Designing a minibinder against DarP

The target is DarP, the dual-action ribosomal maturation protein of Nitrosospira multiformis. The site is a mostly helical surface with short connecting loops, where hydrophobic side chains lie among acidic and basic ones.

Target sequence: MEENLADNSEREARPSKTKRKKEMHALQNIGESLVRLDSRRLIELGLPDTLMEAVLEAKRMSKHGALRRQMQLIGKLMRDVDAEPIRKKLDLWGNSSAESTARLHQLERWRERLMADQQMQALSELGQKYPDADLQRLRALARNAVKEKLANKPPKSFRALFQELQKIIPAATGERPGEGID

Starting binder, 76 residues: SRRLLREALRLMIRFLRFIRLESGESDPEKFEYFLIYLRGKASANGDPDASSVLSSLSEEERERIFRRALDEARRQ

Here is the predicted structure of the unmutated complex.
Amino acid sequence: MEENLADNSEREARPSKTKRKKEMHALQNIGESLVRLDSRRLIELGLPDTLMEAVLEAKRMSKHGALRRQMQLIGKLMRDVDAEPIRKKLDLWGNSSAESTARLHQLERWRERLMADQQMQALSELGQKYPDADLQRLRALARNAVKEKLANKPPKSFRALFQELQKIIPAATGERPGEGID
Amino acid sequence: SRRLLREALRLMIRFLRFIRLESGESDPEKFEYFLIYLRGKASANGDPDASSVLSSLSEEERERIFRRALDEARRQ
Repeated sequence: MEENLADNSEREARPSKTKRKKEMHALQNIGESLVRLDSRRLIELGLPDTLMEAVLEAKRMSKHGALRRQMQLIGKLMRDVDAEPIRKKLDLWGNSSAESTARLHQLERWRERLMADQQMQALSELGQKYPDADLQRLRALARNAVKEKLANKPPKSFRALFQELQKIIPAATGERPGEGID
Repeated sequence: SRRLLREALRLMIRFLRFIRLESGESDPEKFEYFLIYLRGKASANGDPDASSVLSSLSEEERERIFRRALDEARRQ
């Protein structure tokens, strides 16, 4: 171990000081994220046993003094771990939420197309992609939704159209909770 | 392989000591977490994935091994 790397000189002006501070903040953020992570996902990360045990212990602490000491230990242990695989997993799990939002926007776009001049094209595309889709029901709901909008009526068919599209278009592949164990 | 099974037992005992510190979950749930632990270790460290060997065992064999590991983890 080259202990004198940090004490080698007064070259505090070198870019490494700013880079080290930035890296320390990144490691601190990861450590805090690990403590907030549910136990199942934490176990999935394959952390070194000493780090995993330290994080699990921090999750059980209620006193801020003990938690502060435990977070310091976690920070020390994080310096000996390759943080990149951990960061990738944390990003992937965050992206699952973003994909759910993107799916909602996709469903909204299908509804807009079904209610507009693009209806025949949208019905054709839905029928090709989802052979079990009830295209007559989609057409009827879209027609009624347009009528409701023009008559300034409650948007019953407008909402029912969205619900029908939810039944037809499955959620993102590989996002089923029970399937993620394997 | 008998060697891989012995190593899996050793890891199970260590894991059960970890999970005891954190939760008192049911035995089937603890075994499920152990399989996740093994796959995580294999992925992170390039270790052999022993979870397939354990998954090939009958439910009776898995229950027997788990009970043995649990008893040993409590003895320390």

Every structure and binding change here comes from a computational prediction, not a measurement. Each design makes replacements in the binder and is compared with the parent sequence, meaning the best one so far.

Would F15Q, Y33V and R39L be worth keeping? The binder's Phe15, in helix 1, and Tyr33, in helix 2, both rest on target Ile43, and Tyr33 also meets target Arg40. Binder Arg39 has no regular partner.

Result: No, predicted binding declines sharply, and no reliable pose emerges. Removing both aromatic rings from the target's Ile43 is a plausible cause.

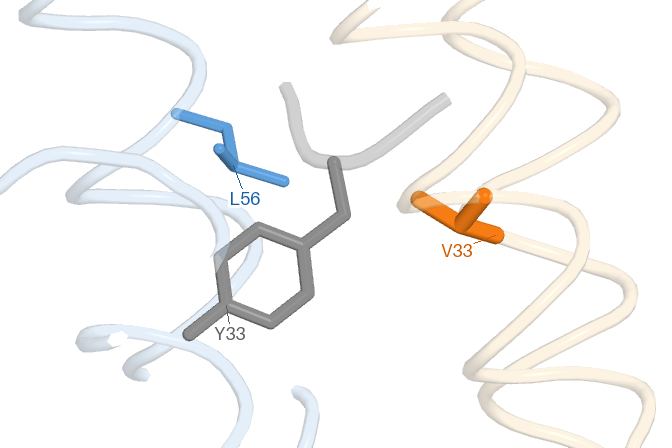
Y33V with target Leu56, the old binder overlaid on the new pose; the old side chain is gray, the new one orange and target residues blue. Only one of the repeated predictions is pictured each time, with dashes for its possible hydrogen bonds; the text follows the consensus of the predictions, so the two can differ.

Compared with the parent sequence, do L21G and E22L improve binding? Both sit in the binder loop after helix 1, with no consistent hold on DarP.

Result: No, modelled binding declines. Binder Leu22 reaches target Ser39, and binder Asn45 hydrogen-bonds to the target's Gly46 backbone. But binder Tyr37 loses its hydrogen bond to target Asp49 and its packing against Met52, which may outweigh those gains.

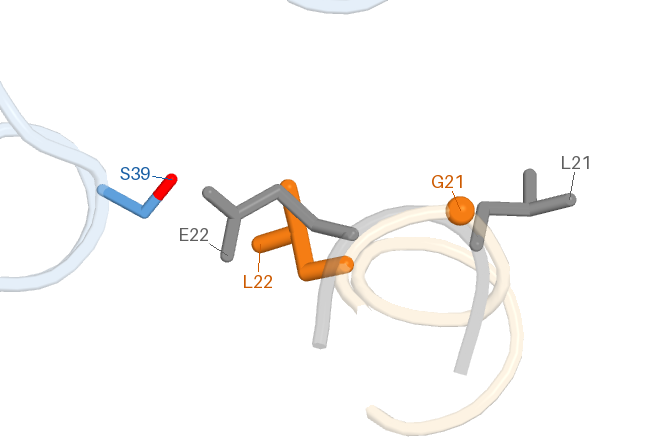
E22L and L21G with target Ser39, the old binder overlaid on the new pose.

Could L21W, R39Y and G40H boost affinity? Of the original residues, only Gly40 reaches the target, grazing its Glu44, Leu45 and Gly46.

Result: No, predicted binding falls steeply, and the binder's placement becomes uncertain. Histidine may not fit where glycine lets helix 2 approach so closely, though the other bulky replacements could contribute.

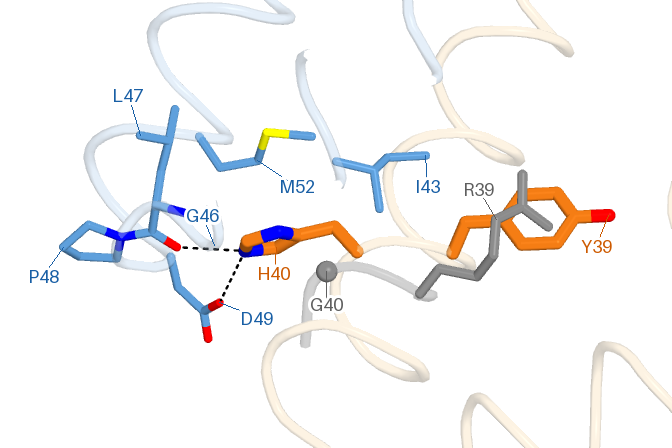
G40H and R39Y with target Ile43, Gly46 to Asp49 and Met52, the old binder overlaid on the new pose.

Are L5E, E22L and K41M worth adopting? Binder Leu5 and Glu22 make no lasting contact, while Lys41 forms a salt bridge with target Asp49 and a hydrogen bond to the target's Leu47 backbone.

Result: No, computed binding declines. Methionine can make neither bond and only brushes target Gly46. The binder shifts, gaining salt bridges from its Arg17 to target Asp49 and Glu53 and from its Arg20 to Glu53, while its Phe15 and Tyr37 lose contacts. The new charge pairs apparently do not compensate.

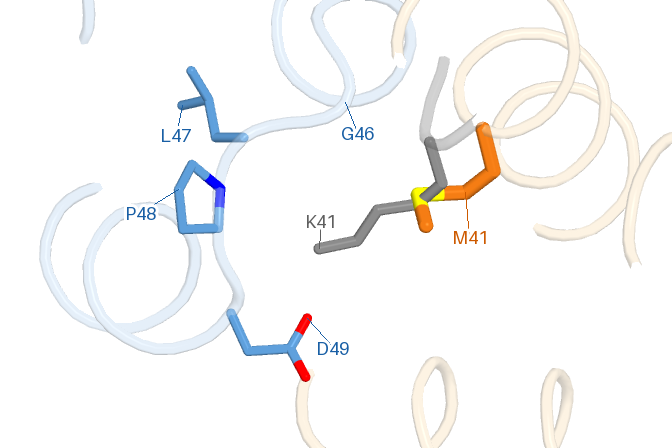
K41M with target Gly46, Leu47, Pro48 and Asp49.

Does a design with L21G, E22L and K41M bind better than the parent sequence? It changes the same two unengaged loop residues along with the lysine that holds target Leu47 and Asp49.

Result: No, predicted binding is far weaker, with no dependable pose. Only K41M separates this from the milder decline of L21G with E22L, which suggests that the lysine's polar bonds matter.

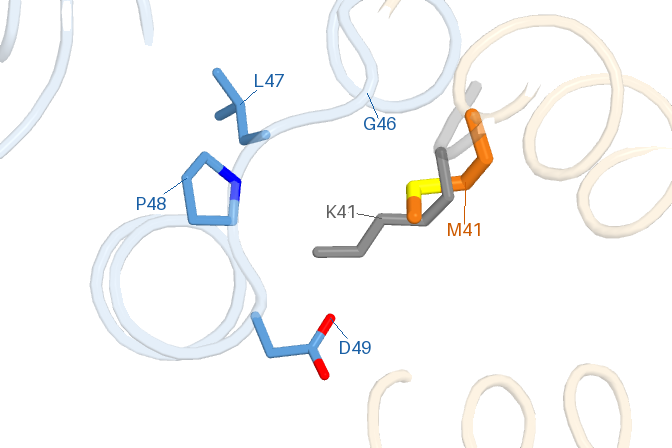
K41M beside the target stretch from Gly46 to Asp49.

Could L21G and I36L strengthen binding? Binder Leu21 has no stable contact, whereas Ile36 in helix 2 lies against target Arg40, Ile43 and Glu44.

Result: No, binding is expected to stay level, and the parent sequence stays. Leu36 retains only the Arg40 contact. In the binder loop, Gly21 skims target Arg60 and Glu22 forms a salt bridge with it, perhaps balancing the lost packing.

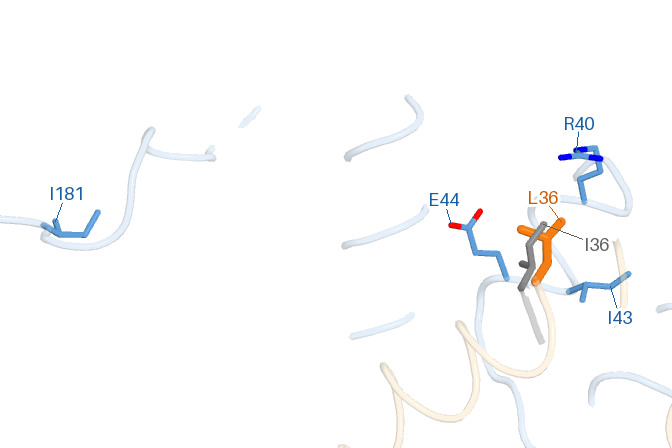
I36L with target Arg40, Ile43, Glu44 and Ile181.

Would E22D and Y37I be worth keeping? Binder Glu22 has no fixed partner in the parent sequence, while Tyr37 lies against target Ile43 and Met52 and hydrogen-bonds to Asp49.

Result: No, modelled binding declines greatly, and the pose is unreliable. Isoleucine is short, branched and unable to hydrogen-bond through its side chain, which may suit this partly polar spot poorly.

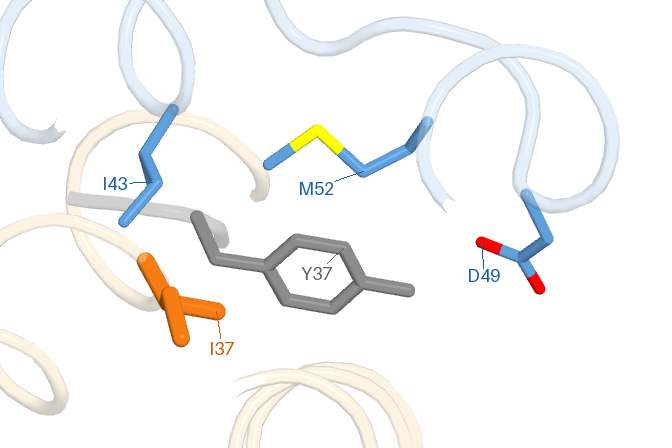
Y37I with target Ile43, Asp49 and Met52.

Do L9Y, Y33D and E63R improve on the parent sequence? Binder Leu9 in helix 1 and Glu63 in helix 4 lack regular contacts, while Tyr33 covers target Arg40 and Ile43.

Result: No, predicted binding declines, leaving no trustworthy pose. Aspartate could in principle pair with that arginine, but it is probably a poor neighbor for the isoleucine.

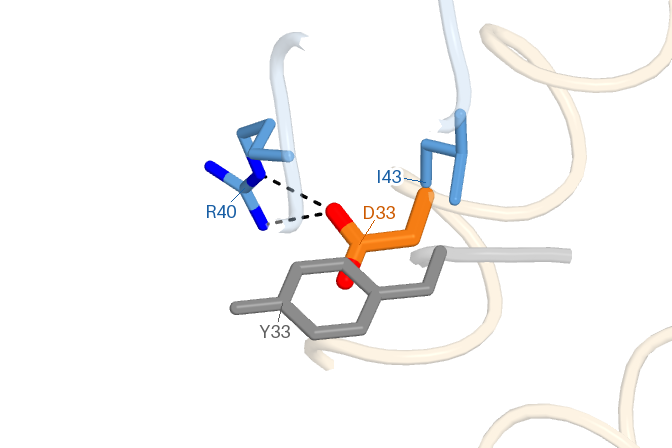
Y33D with target Arg40 and Ile43.

Could E22H, Y37N and R39W boost affinity? Among these binder positions, only Tyr37 engages the target, at Ile43, Asp49 and Met52.

Result: No, computed binding drops heavily. With the placement uncertain, contacts cannot tell us which replacement or combination is responsible.

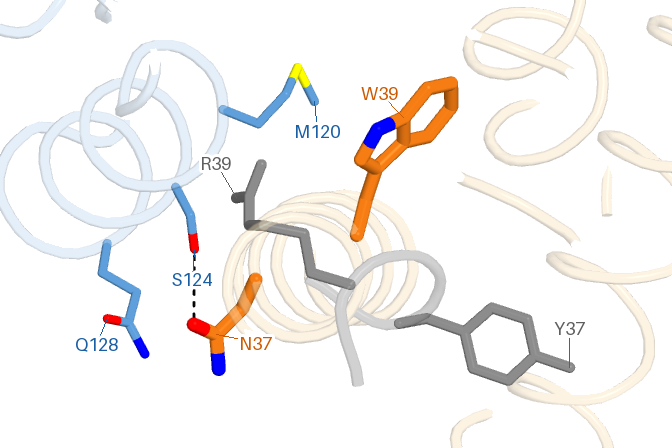
Y37N and R39W with target Met120, Ser124 and Gln128, the old binder overlaid on the new pose.

Are F15Q, F18K and E22R worth adopting? In binder helix 1, Phe15 touches target Ile43 and Phe18 lies across target Asp49 and Glu53. The loop's Glu22 is unengaged.

Result: No, predicted binding is much weaker, and no clear pose forms. Lysine looks like a match for those acidic residues, but losing two hydrophobic side chains may cost more. The new arginine might also repel target Arg60.

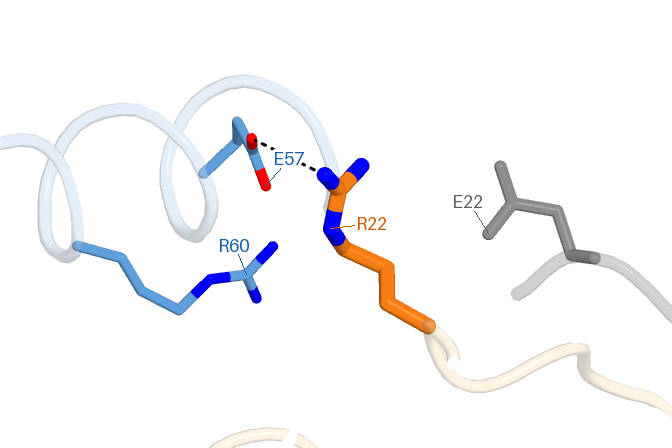
E22R with target Glu57 and Arg60, the old binder overlaid on the new pose.

Against the parent sequence, do E32I, Y33M and R39I improve binding? In binder helix 2, Glu32 grazes target Arg40, Tyr33 rests on that arginine and target Ile43, and Arg39 holds nothing.

Result: No, modelled binding declines severely, without a credible pose. Even hydrophobic methionine may be unable to stand in for tyrosine's flat ring, although no design changes that position alone.

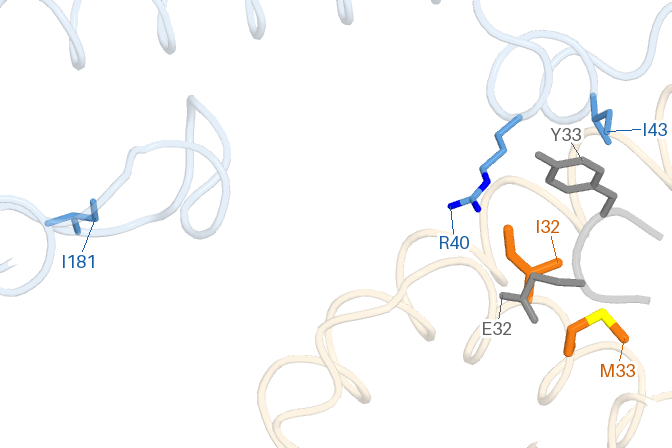
E32I and Y33M with target Arg40, Ile43 and Ile181.

Could F18H, L21E and R39M strengthen binding? Binder Phe18 contacts target Asp49 and Glu53, and the other two have no persistent partners.

Result: No, binding is predicted to fall a long way, and the docking is uncertain. As with lysine, a polar residue at position 18 may be unfavorable. Every design replacing binder Arg39 has also fared badly, which its contacts do not explain.

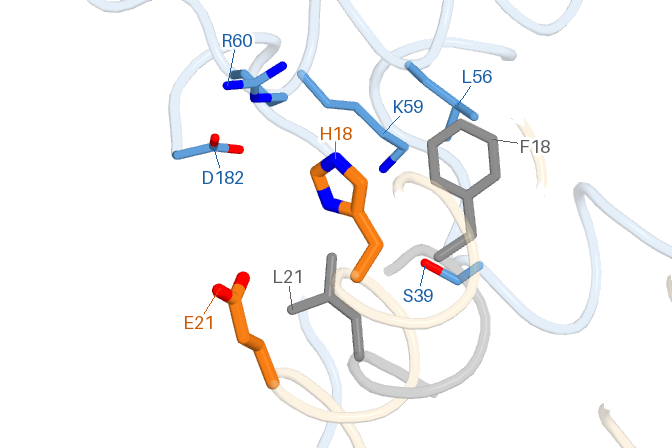
F18H and L21E with target Ser39, Leu56, Lys59 and Arg60, the old binder overlaid on the new pose.

Would L4V, I36L and A44I be worth keeping? Binder Leu4 has no regular contact, Ile36 meets target Arg40, Ile43 and Glu44, and binder Ala44 sits against target Gly46.

Result: Not especially; computed binding barely changes, so the starting design remains the parent sequence. The larger Ile44 reaches target Leu45 and Lys89. Possibly offsetting this, binder Leu36 and Phe15 no longer meet target Ile43, and binder Tyr37 loses its hydrogen bond.

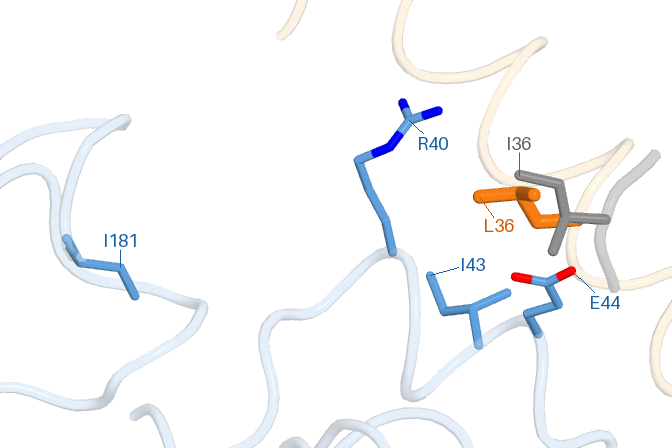
I36L beside target Arg40, Ile43, Glu44 and Ile181.

Do F18I, I36L and N45M improve on the parent sequence? Binder Phe18 lies on target Asp49 and Glu53, and binder Ile36 on target Arg40, Ile43 and Glu44. The binder's Asn45, in helix 2, has no consistent partner.

Result: Yes, predicted binding improves greatly, and this becomes the parent sequence. Ile18 keeps both contacts and adds target Met52, Leu36 holds target Arg40 and Glu44, and Met45 brushes target Gly46 and Leu47. A closer hydrophobic fit at Met52 may help, but the gain belongs to the three replacements together.

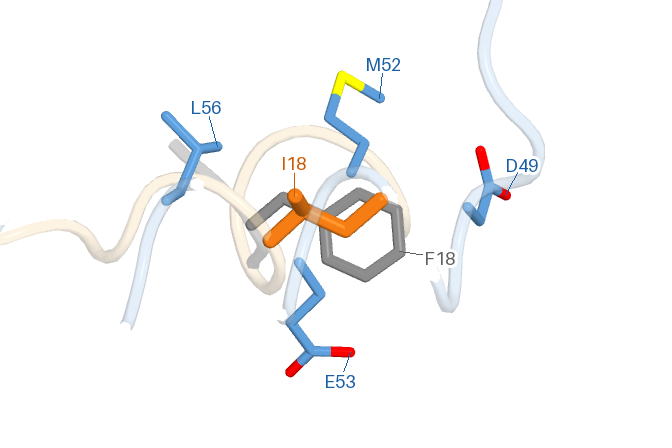
F18I with target Asp49, Met52, Glu53 and Leu56.

Could Y37N and A44I boost affinity? Binder Tyr37 now hydrogen-bonds to target Asp49 and leans on it and Met52, while binder Ala44 still touches target Gly46.

Result: No, modelled binding is greatly reduced, with no reliable pose. In this sequence, the smaller asparagine may leave too much of tyrosine's packing unfilled.

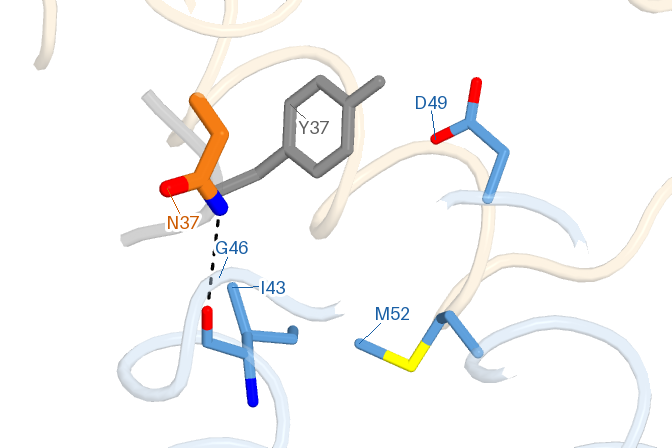
Y37N with target Ile43, Gly46, Asp49 and Met52.

Are Y37H and A44M worth adopting? They replace the same tyrosine at target Asp49 and Met52 and the same alanine at target Gly46.

Result: Yes, predicted binding improves slightly, and both enter the parent sequence. In a shifted pose, His37 hydrogen-bonds to the target's Ile43 backbone and contacts its Ile43, Gly46 and Met52. Met44 extends to target Leu45, Pro85 and Lys89. Binder Leu36, Lys41 and Met45 add packing, while Ile18 loses target Glu53. Broader coverage by helix 2 may explain the small gain.

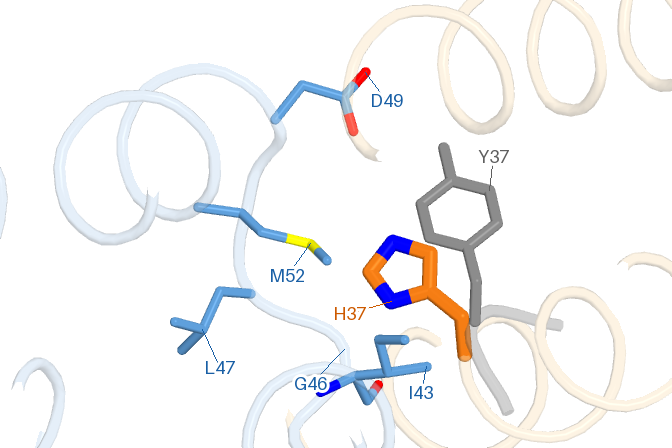
Y37H with target Ile43, Gly46, Leu47, Asp49 and Met52.

Compared with this parent sequence, do L21G, H37N and M44I improve binding? Binder Leu21 is unengaged, His37 holds target Ile43, Gly46 and Met52, and binder Met44 covers target Leu45, Pro85 and Lys89.

Result: Yes, computed binding improves, and all three are kept. Asn37 preserves the backbone hydrogen bond and packing at target Ile43, and Ile44 keeps methionine's partners. Binder Phe15 gains target Met52, Ile18 regains target Glu53, and Glu22 hydrogen-bonds to target Ser39, though binder Leu36 and Met45 give up some packing.

Only L21G separates this design from the much poorer one with Y37N and A44I, so glycine makes the difference in this setting. Its flexibility may let binder Glu22 reach the target. That would fit its failure to help alongside E22L, though its level outcome with I36L shows that the surrounding sequence matters too.

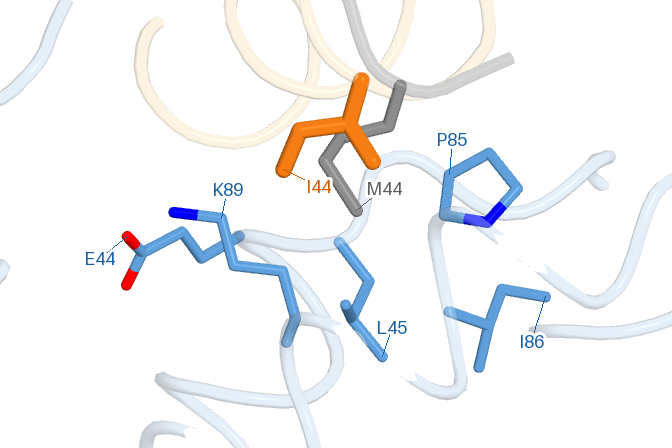
M44I with target Glu44, Leu45, Pro85, Ile86 and Lys89.

This last design is the best overall, with a confidently modelled interface and far better predicted binding than the start. It carries F18I, L21G, I36L, Y37N, A44I and N45M.

Final sequence: SRRLLREALRLMIRFLRIIRGESGESDPEKFEYFLLNLRGKASIMGDPDASSVLSSLSEEERERIFRRALDEARRQ

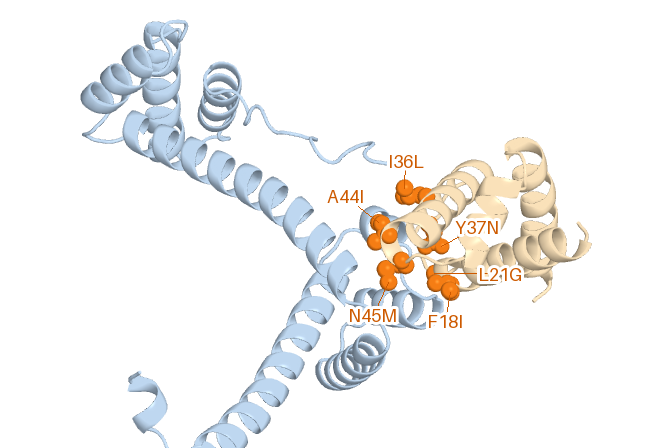
The whole final complex, with the target pale blue, the binder pale orange and side chains that differ from the start as orange spheres.

Against DarP, the predictions favor hydrophobic cover for the target's Ile43 and Met52, supplied by binder Phe15, Ile18 and Tyr33, with Leu36 lying along target Arg40 and Glu44. The best design also places sizeable nonpolar side chains at binder positions 44 and 45, reaching target Leu45, Pro85, Ile86 and Lys89.

Around that packing, they favor well-placed polar groups. Binder Lys41 pairs with target Asp49 and the Leu47 backbone. Binder position 37 suits a hydrogen-bond donor, with asparagine succeeding only in the design that also has Gly21. Beside that glycine, binder Glu22 engages target Ser39 and Arg60.

The predictions argue against polar replacements at binder positions 15 and 18, losing the ring at 33, adding bulk at 40 and removing the lysine at 41. They also suggest caution in replacing binder Glu22 or Arg39. Most of this evidence comes from combined replacements, so each preference is best judged together with the rest of the sequence.